# Mutating a minibinder against a Carya illinoinensis protein

The target is the Replication factor A C-terminal domain-containing protein of Carya illinoinensis, or possibly one domain of it.

Target sequence: MAKTKFWIKANIIVVDLRQIFFYMSCIGCNKGTGYDYNDTFLCYHCKHESISQPRCRAYVELDDNTGRLSAVMFGEVVEEAFGCSAVELMNHTGDEHLSYIENLVAQVSQKEWEIELLADLDRLNQKQFKNFNVVSINAVQDDTK

Starting binder: QRERESREERRARALALFERAREAFRKSKSWEVLIAYYGAAREEGLEEEFAELLGELSPNLRRILEAFLRHQ

Modelled complex:
Amino acid sequence: MAKTKFWIKANIIVVDLRQIFFYMSCIGCNKGTGYDYNDTFLCYHCKHESISQPRCRAYVELDDNTGRLSAVMFGEVVEEAFGCSAVELMNHTGDEHLSYIENLVAQVSQKEWEIELLADLDRLNQKQFKNFNVVSINAVQDDTK
Amino acid sequence: QRERESREERRARALALFERAREAFRKSKSWEVLIAYYGAAREEGLEEEFAELLGELSPNLRRILEAFLRHQ
Repeated sequence: MAKTKFWIKANIIVVDLRQIFFYMSCIGCNKGTGYDYNDTFLCYHCKHESISQPRCRAYVELDDNTGRLSAVMFGEVVEEAFGCSAVELMNHTGDEHLSYIENLVAQVSQKEWEIELLADLDRLNQKQFKNFNVVSINAVQDDTK
Repeated sequence: QRERESREERRARALALFERAREAFRKSKSWEVLIAYYGAAREEGLEEEFAELLGELSPNLRRILEAFLRHQ
């Protein structure tokens, strides 16, 4: 049991603007499917019929001016940060895609966030996954205005 | 076999490694850079110098990295 929670206050920065900010997922278990939008399929993990739908995923850096951590955000966390849905991210393509993403990322990076992280220290230590999982975010409130 | 290799030569090599680690961390601020240099710092006897770099992090980030290093 090496899963540990941490809290930090940081900016959320997207370095790789060309990443794909969603994946097709099983609505029952959130595992990736490899199927198209709204396809029905038999889910390996759930062992029953399910539907393939987009779920947000964003690889980000968390920067508090003293250091940076690589992290991944999923689902509602991304939607809260970006202010848009997985379907919107999936459907925004073409020549204006990069400009659209740049605008979302800029808005996120201008805020300071209180961030709950979950770390699987065994997994981070062993290899391929060098990303903390973001469990929740809250924008830091400025009550003076 | 080279057990009595010059202490000055070993020290110079260790210092060069530490300076590379310091520069890389200050440029990127990335925790992955710190982790990558931790092993080398232990091998070269630079644990105190590495701890100084950890001290540049916020308390929350330092707590995370310390937990990770203890877990190794």

Every structure and binding verdict here is a prediction drawn from a modeled interface, not a measurement.

1. Q: Binder Leu61 rests against target Ile8, Asp64, Gly67 and Leu69, and binder Ala67 against target Phe6. With Leu61Arg and Ala67Met, would you predict a stronger or weaker binder? A: Much weaker, with no reliable predicted placement on the target. Arginine probably forces charge into a largely nonpolar site, and methionine may crowd Phe6. The starting binder remains the parent sequence.

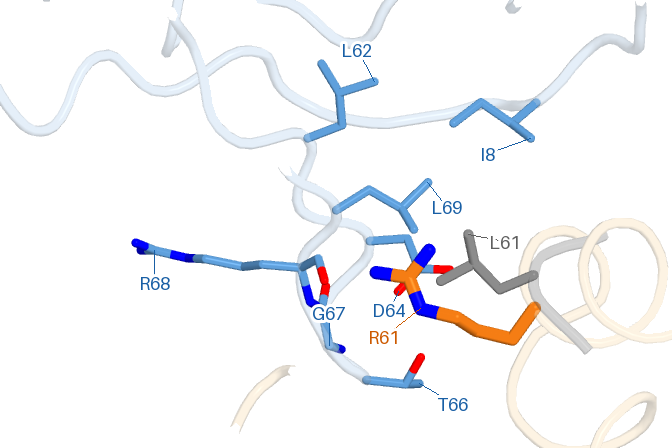
Leu61Arg near target Ile8, Asp64, Gly67 and Leu69, with the old side chain gray, the new one orange and target residues blue. Only one of the repeated predictions is pictured each time, with dashes for its possible hydrogen bonds; the text counts only contacts that most of the models share.

2. Q: Binder Glu32 touches target Lys130, while His71 contacts target Leu121 and hydrogen-bonds to Asp122. Do Glu32Gln and His71Leu make the modeled binder stickier? A: No, it is predicted to be about equally sticky. Gln32 hydrogen-bonds to target Ser70 and touches Phe129, while Leu71 keeps only Leu121. Gains and losses may cancel, and the parent stays.

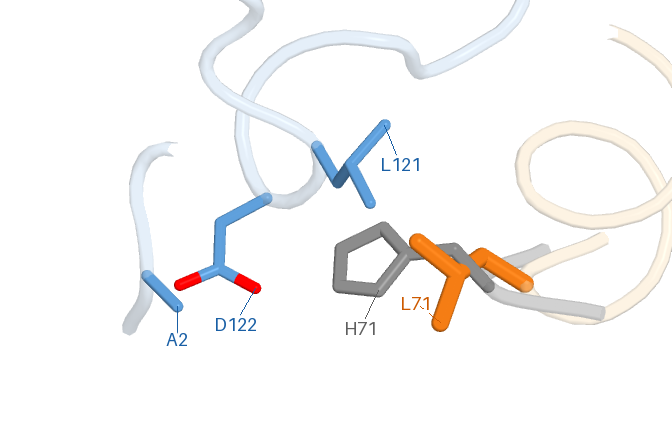
His71Leu beside target Ala2, Leu121 and Asp122.

3. Q: Binder Ala12 has no lasting target contact, and Ser28 grazes target Arg68. What is the expected effect of Ala12Arg and Ser28Thr on binding? A: Essentially none. Neither new residue engages the target, which probably explains the tie, although binder Glu32 loses touch with target Lys130. Neither mutation is kept.

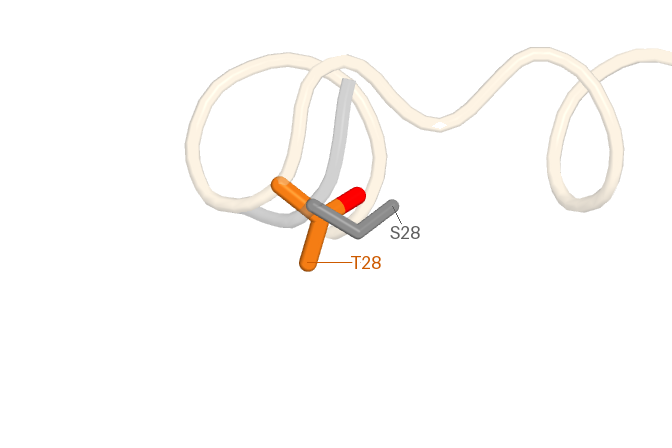
Ser28Thr, with no target residue near enough to draw.

4. Q: Binder Asn60 brushes target Trp7 and Ile8, and Phe68 lies against target Leu121, Leu124 and Asn125. Would Asn60Asp with Phe68Trp be predicted to bind more strongly or more weakly? A: More strongly, and this mutant becomes the parent sequence. Asp60 settles against target Ile8 and hydrogen-bonds to the Lys9 backbone. Trp68 keeps both leucines and hydrogen-bonds to target Asn125, which phenylalanine's side chain cannot do. Binder Lys29 also gains a bond to the target's Asn65 backbone. These bonds plausibly help, but neither mutation can be credited alone.

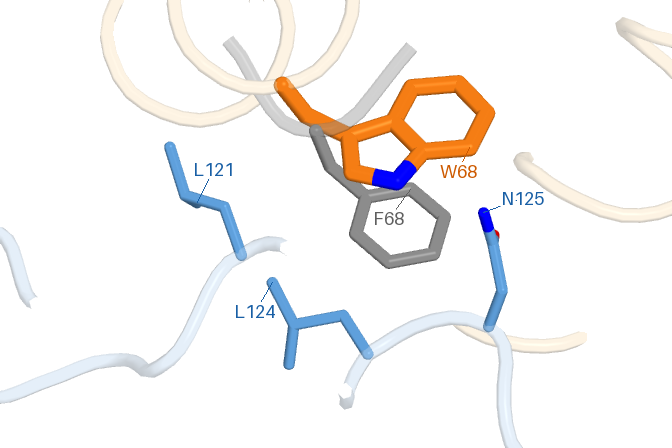
Phe68Trp beside target Leu121, Leu124 and Asn125.

5. Q: Binder Ser58 hydrogen-bonds to target Asp64 and, through a backbone contact, Thr66. Asp60 holds target Ile8 and Lys9. Do Ser58Ala and Asp60Glu make the model stickier? A: No, far less sticky in the prediction, with no dependable bound arrangement. Alanine lacks the hydroxyl suited to Asp64, and the longer glutamate may miss Lys9. Both are dropped.

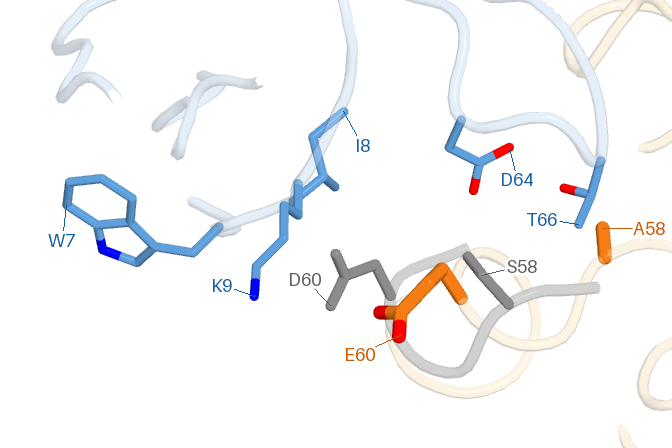
Ser58Ala and Asp60Glu with target Trp7, Ile8, Lys9, Asp64 and Thr66.

6. Q: Binder Ser58 bonds to target Asp64 and Thr66, and Leu61 sits against target Asp64, Gly67 and Leu69. How are Ser58Glu and Leu61Met expected to affect binding? A: They are expected to diminish it greatly, leaving the docking uncertain. Glutamate would likely repel Asp64, and flexible methionine may fill leucine's place less well. The parent stands.

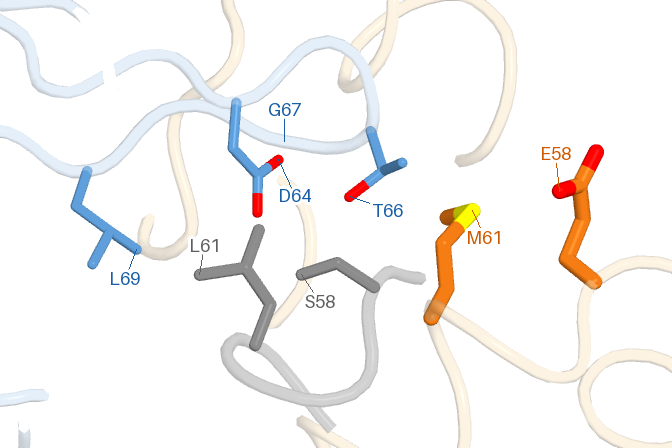
Ser58Glu and Leu61Met, overlaid on the parent's pose, with target Asp64, Thr66, Gly67 and Leu69.

7. Q: Binder Glu32 and Glu56 only skim target Lys130 and Thr66, respectively. Would you predict Glu32Val with Glu56Leu to be stronger or weaker? A: Far weaker, with no convincing modeled complex, so both are discarded. Such slight contacts do not explain this. Exposed nonpolar groups may suit these helices less well than polar ones.

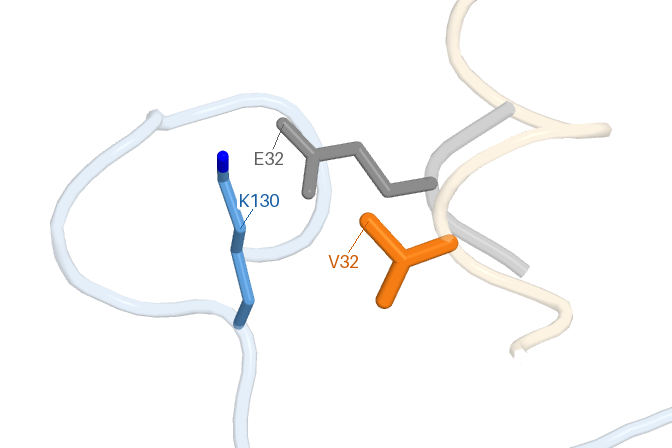
Glu32Val, overlaid on the parent's pose, near target Lys130.

8. Q: Binder Lys29 touches target Asn65 and Gly67, bonds to the Asn65 backbone and pairs backbones with Arg68. Ser58 bonds to target Asp64 and Thr66. Are Lys29His and Ser58Tyr predicted to add stickiness? A: No, predicted stickiness falls sharply and the binder's position becomes doubtful. Histidine lacks lysine's reach, and tyrosine is probably too bulky against this target loop. The parent is unchanged.

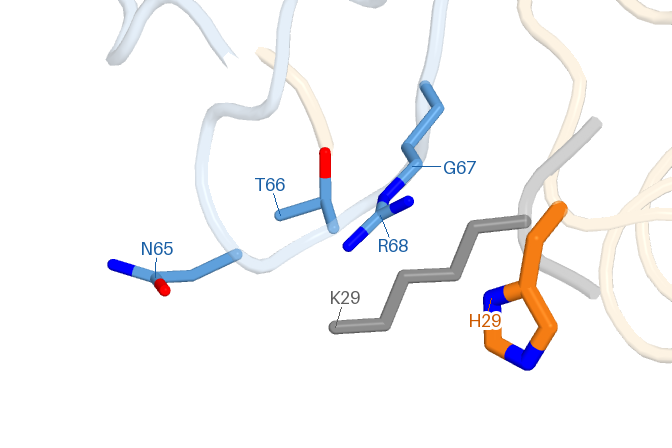
Lys29His beside target Asn65, Thr66, Gly67 and Arg68.

9. Q: Binder Glu32 grazes target Lys130, and Ala67 meets target Phe6. What effect is expected from Glu32Ile and Ala67Ser? A: Greatly diminished predicted binding, without a trustworthy pose. Serine puts a polar group against an aromatic ring. Isoleucine, like valine, is nonpolar and branches near the backbone, so it may suit helical position 32 less than the tolerated glutamine. Neither is retained.

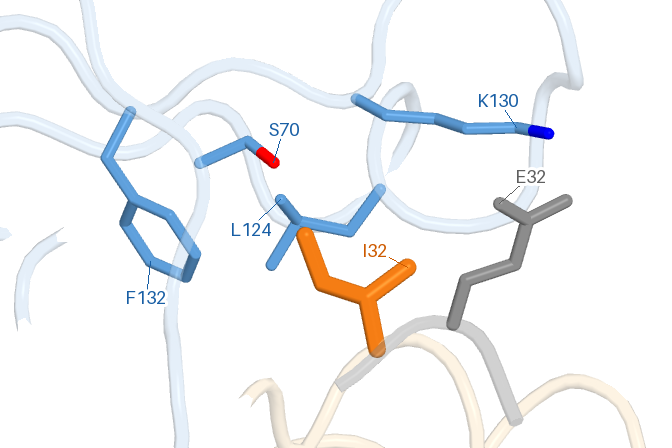
Glu32Ile, overlaid on the parent's pose, with target Ser70, Leu124, Lys130 and Phe132.

10. Q: Binder Lys29 runs along target Asn65, Gly67 and Arg68, while Glu56 brushes target Thr66. Is Lys29Asp with Glu56Lys predicted to be stronger or weaker? A: Much weaker, and the model cannot place it securely. Both charges reverse, and Asp29 may be unwelcome near the target's acidic Asp63. The parent stays.

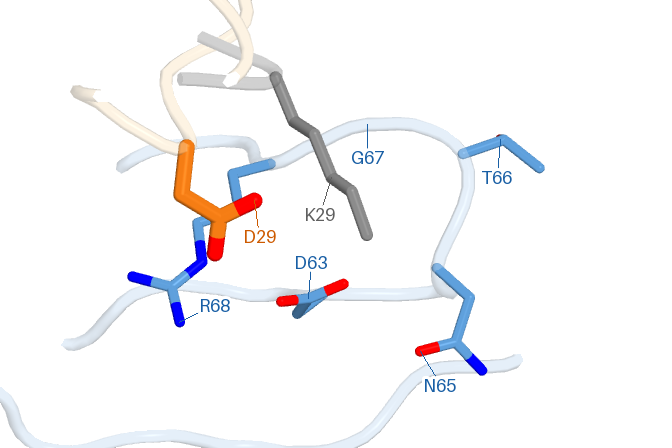
Lys29Asp, overlaid on the parent's pose, near target Asp63, Asn65, Gly67 and Arg68.

11. Q: Binder Lys29 bonds to the target's Asn65 and Arg68 backbones, and Leu57 skims target Thr66. Do Lys29Gln and Leu57Tyr give a stickier model? A: No, it is predicted to be far less sticky, with no clear binding mode. Even long, polar glutamine may not substitute for a positive charge, though tyrosine could also distort the binder's loop. Both are set aside.

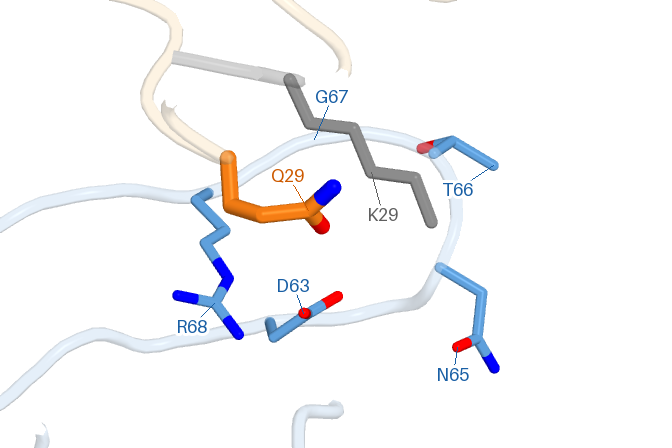
Lys29Gln, overlaid on the parent's pose, near target Asp63, Asn65, Gly67 and Arg68.

12. Q: Binder Lys29 contacts target Asn65, Gly67 and Arg68, and Ala67 contacts target Phe6. What should Lys29Asp with Ala67Ser do to predicted binding? A: It is expected to diminish binding severely, with no credible docking. Each mutation has already appeared in another weak pair, so either the charge reversal or the added hydroxyl could be responsible. The parent holds.

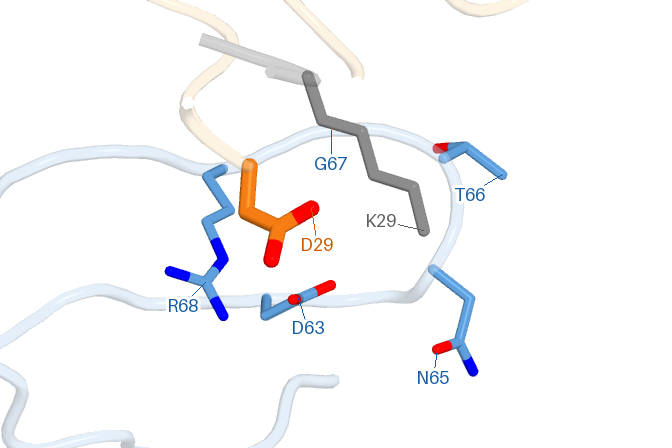
Lys29Asp, overlaid on the parent's pose, with target Asp63, Asn65, Thr66 and Arg68.

13. Q: Binder Lys29 lies along the target's Asn65 loop, and terminal Gln72 hydrogen-bonds to target Asn125. Would you predict stronger or weaker binding from Lys29Asn and Gln72His? A: Far weaker, with the modeled placement unresolved. Short, neutral asparagine fits the suspicion that position 29 needs length and positive charge, although histidine's share is unknown. Neither carries forward.

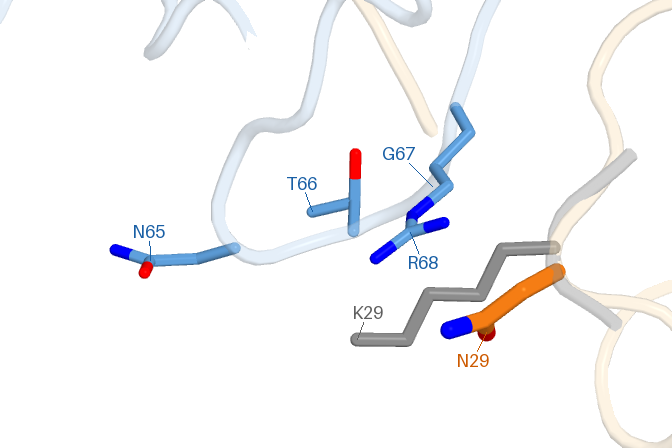
Lys29Asn beside target Asn65, Thr66, Gly67 and Arg68.

14. Q: Binder Leu61 nestles against target Asp64, Gly67 and Leu69, and Ile64 against target Phe6 and Phe132. Do Leu61Met and Ile64Phe raise predicted stickiness? A: No, they lower it greatly, and no firm pose emerges. Both remain hydrophobic, so shape probably matters, and another ring may crowd the target's phenylalanines. The parent remains.

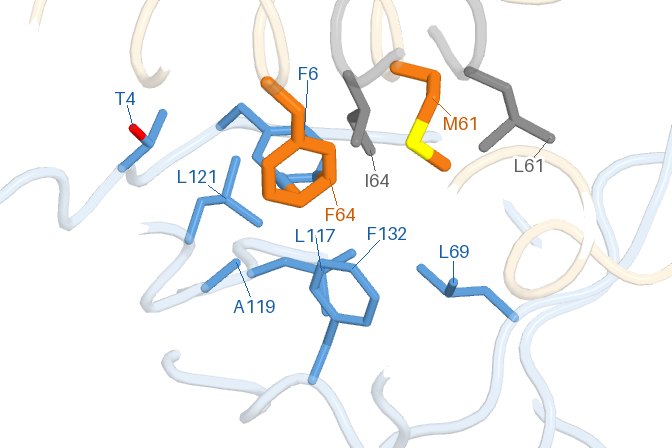
Leu61Met and Ile64Phe with target Phe6, Leu69, Leu117, Leu121 and Phe132.

15. Q: Binder Leu57 grazes target Thr66, while Asp60 touches target Ile8 and bonds to the Lys9 backbone. What is the expected effect of Leu57Thr and Asp60Glu? A: They are expected to diminish binding and are rejected. Thr57 still grazes Thr66. Glu60 keeps Ile8 but loses the Lys9 bond and sits near the target's negative Asp64, so it may be too long. Since this mutant still docks, Ser58Ala probably contributed to mutant 5's larger loss.

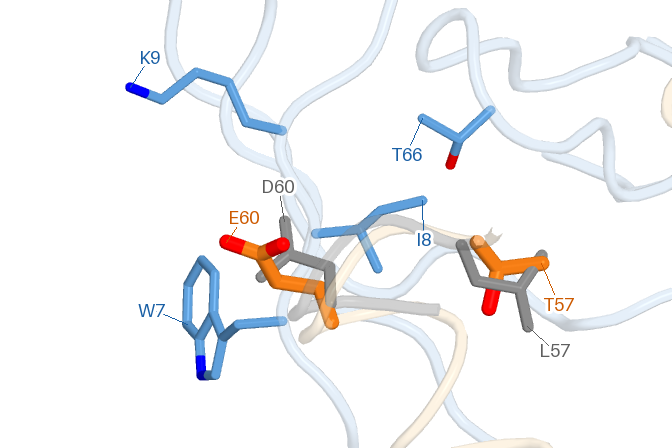
Leu57Thr and Asp60Glu with target Trp7, Ile8, Lys9 and Thr66.

16. Q: Binder Trp31 pairs backbones with target Arg68 and covers Leu69 and Phe132, while Ile35 brushes target Leu124. Are Trp31Gln and Ile35Ser predicted to strengthen or weaken binding? A: They are predicted to weaken it greatly, leaving no reliable complex. Smaller polar residues probably leave this hydrophobic patch uncovered. Both are dropped.

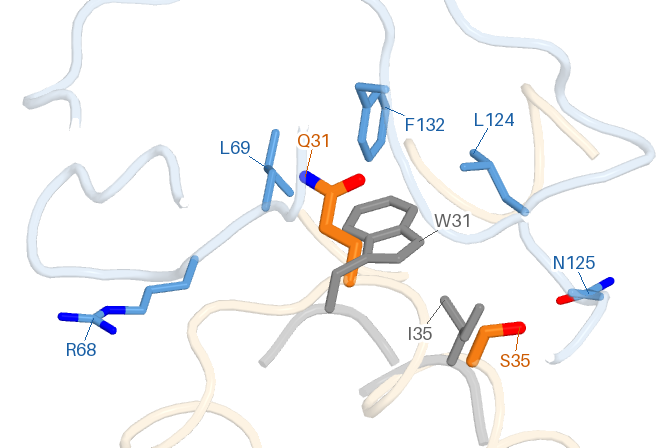
Trp31Gln and Ile35Ser, overlaid on the parent's pose, with target Arg68, Leu69, Leu124 and Phe132.

17. Q: Binder Lys29 bonds to the target's Asn65 and Arg68 backbones, and Asp60 to its Lys9 backbone. Do Lys29Leu and Asp60Asn make the modeled binder stickier? A: No, far less sticky by prediction. Leu29 merely grazes target Arg68, and Asn60 touches Ile8 without the Lys9 bond. Asn60 was tolerated in the starting binder, so losing lysine is the likelier main cause. The parent stays.

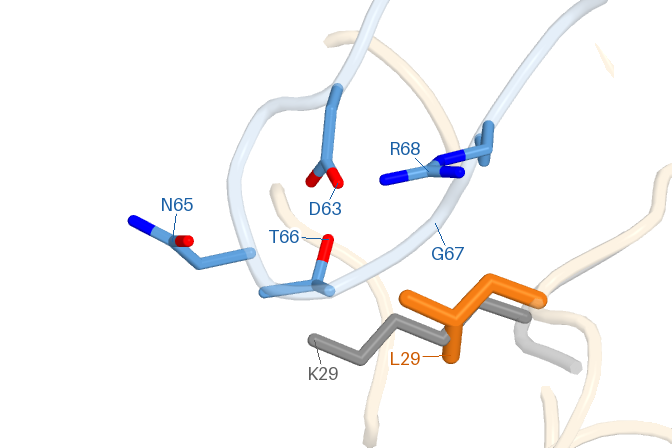
Lys29Leu near target Asp63, Asn65, Gly67 and Arg68.

18. Q: Binder Ser28 skims target Arg68, and Ala40 makes no lasting target contact. How are Ser28Thr and Ala40Ile expected to affect binding? A: They are expected to enhance it, and both enter the parent sequence. Contacts do not explain this, since Thr28 still only skims Arg68 and Ile40 stays off the target. Ser28Thr brought no gain alongside Ala12Arg, hinting that Ile40 helps, perhaps by steadying the binder's fold.

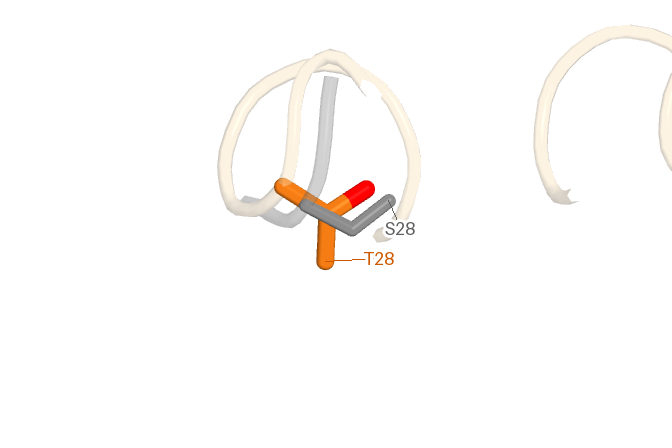
Ser28Thr, with no target residue within drawing range.

19. Q: Binder Tyr37 has no lasting target contact, and Leu57 brushes target Thr66. With Tyr37Ala and Leu57Ile, would you predict a stronger or weaker binder? A: Stronger, and both are kept. Their own contacts are unchanged, but binder Trp31 now hydrogen-bonds to the target's Leu124 backbone, Glu32 meets target Lys127, and Ile35 meets target Asn125. Binder Lys29 loses its bond to target Asn65, and Trp68 and Gln72 lose theirs to target Asn125. Altered packing within the binder may shift how it sits.

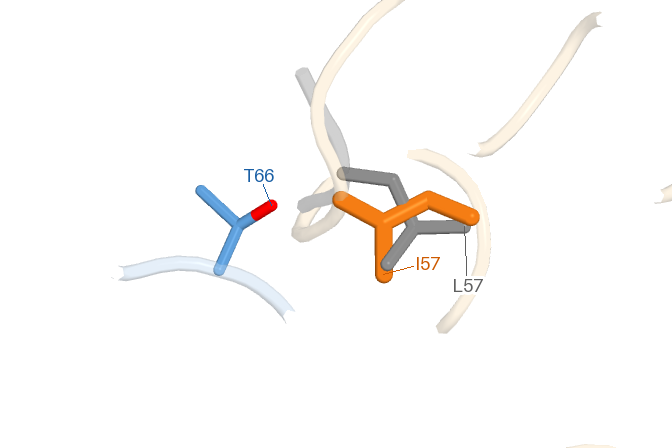
Leu57Ile beside target Thr66.

Mutant 19 is the best overall, with a confidently modeled interface and far better predicted binding than the start. It carries Ser28Thr, Tyr37Ala, Ala40Ile, Leu57Ile, Asn60Asp and Phe68Trp.

Final binder: QRERESREERRARALALFERAREAFRKTKSWEVLIAAYGIAREEGLEEEFAELLGEISPDLRRILEAWLRHQ

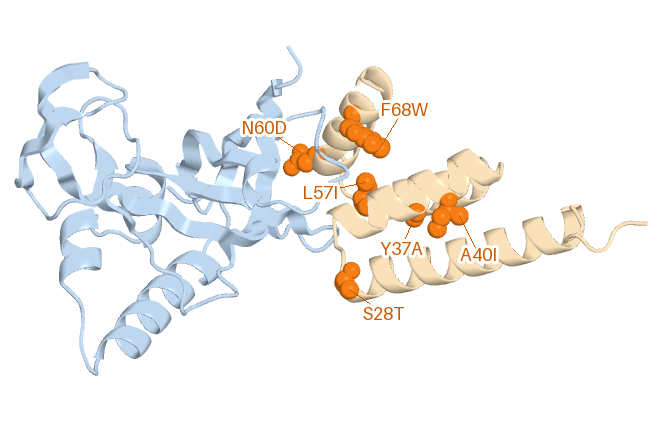
The final complex, with the target pale blue, the binder pale orange and side chains that differ from the start as orange spheres.

The predictions favor a closely fitted hydrophobic center. Binder Trp31 covers target Leu69, Leu124 and Phe132, aliphatic Leu61 and Ile64 meet target Leu69, Phe6 and Phe132, and small Ala67 faces target Phe6. The large ring of Trp68 lies on target Leu121 and Leu124 and bonds to the Leu121 backbone.

Around that center, they favor long, positive Lys29 along target Thr66 to Arg68, with both it and Trp31 bonding backbone to backbone with Arg68. They also favor Ser58's small hydroxyl for target Asp64, and short Asp60 for the target's Lys9 backbone despite the nearby negative Asp64. Binder position 32 appears to prefer a polar residue, while position 71 seems more forgiving.

Because mutations always come in pairs, these preferences are inferences. The predictions argue against replacing binder Lys29 or Ser58, lengthening Asp60, putting branched nonpolar residues at position 32, or adding polarity or bulk at 61, 64 and 67. They leave room for gains at positions that hardly touch the target, where the binder's own packing may matter.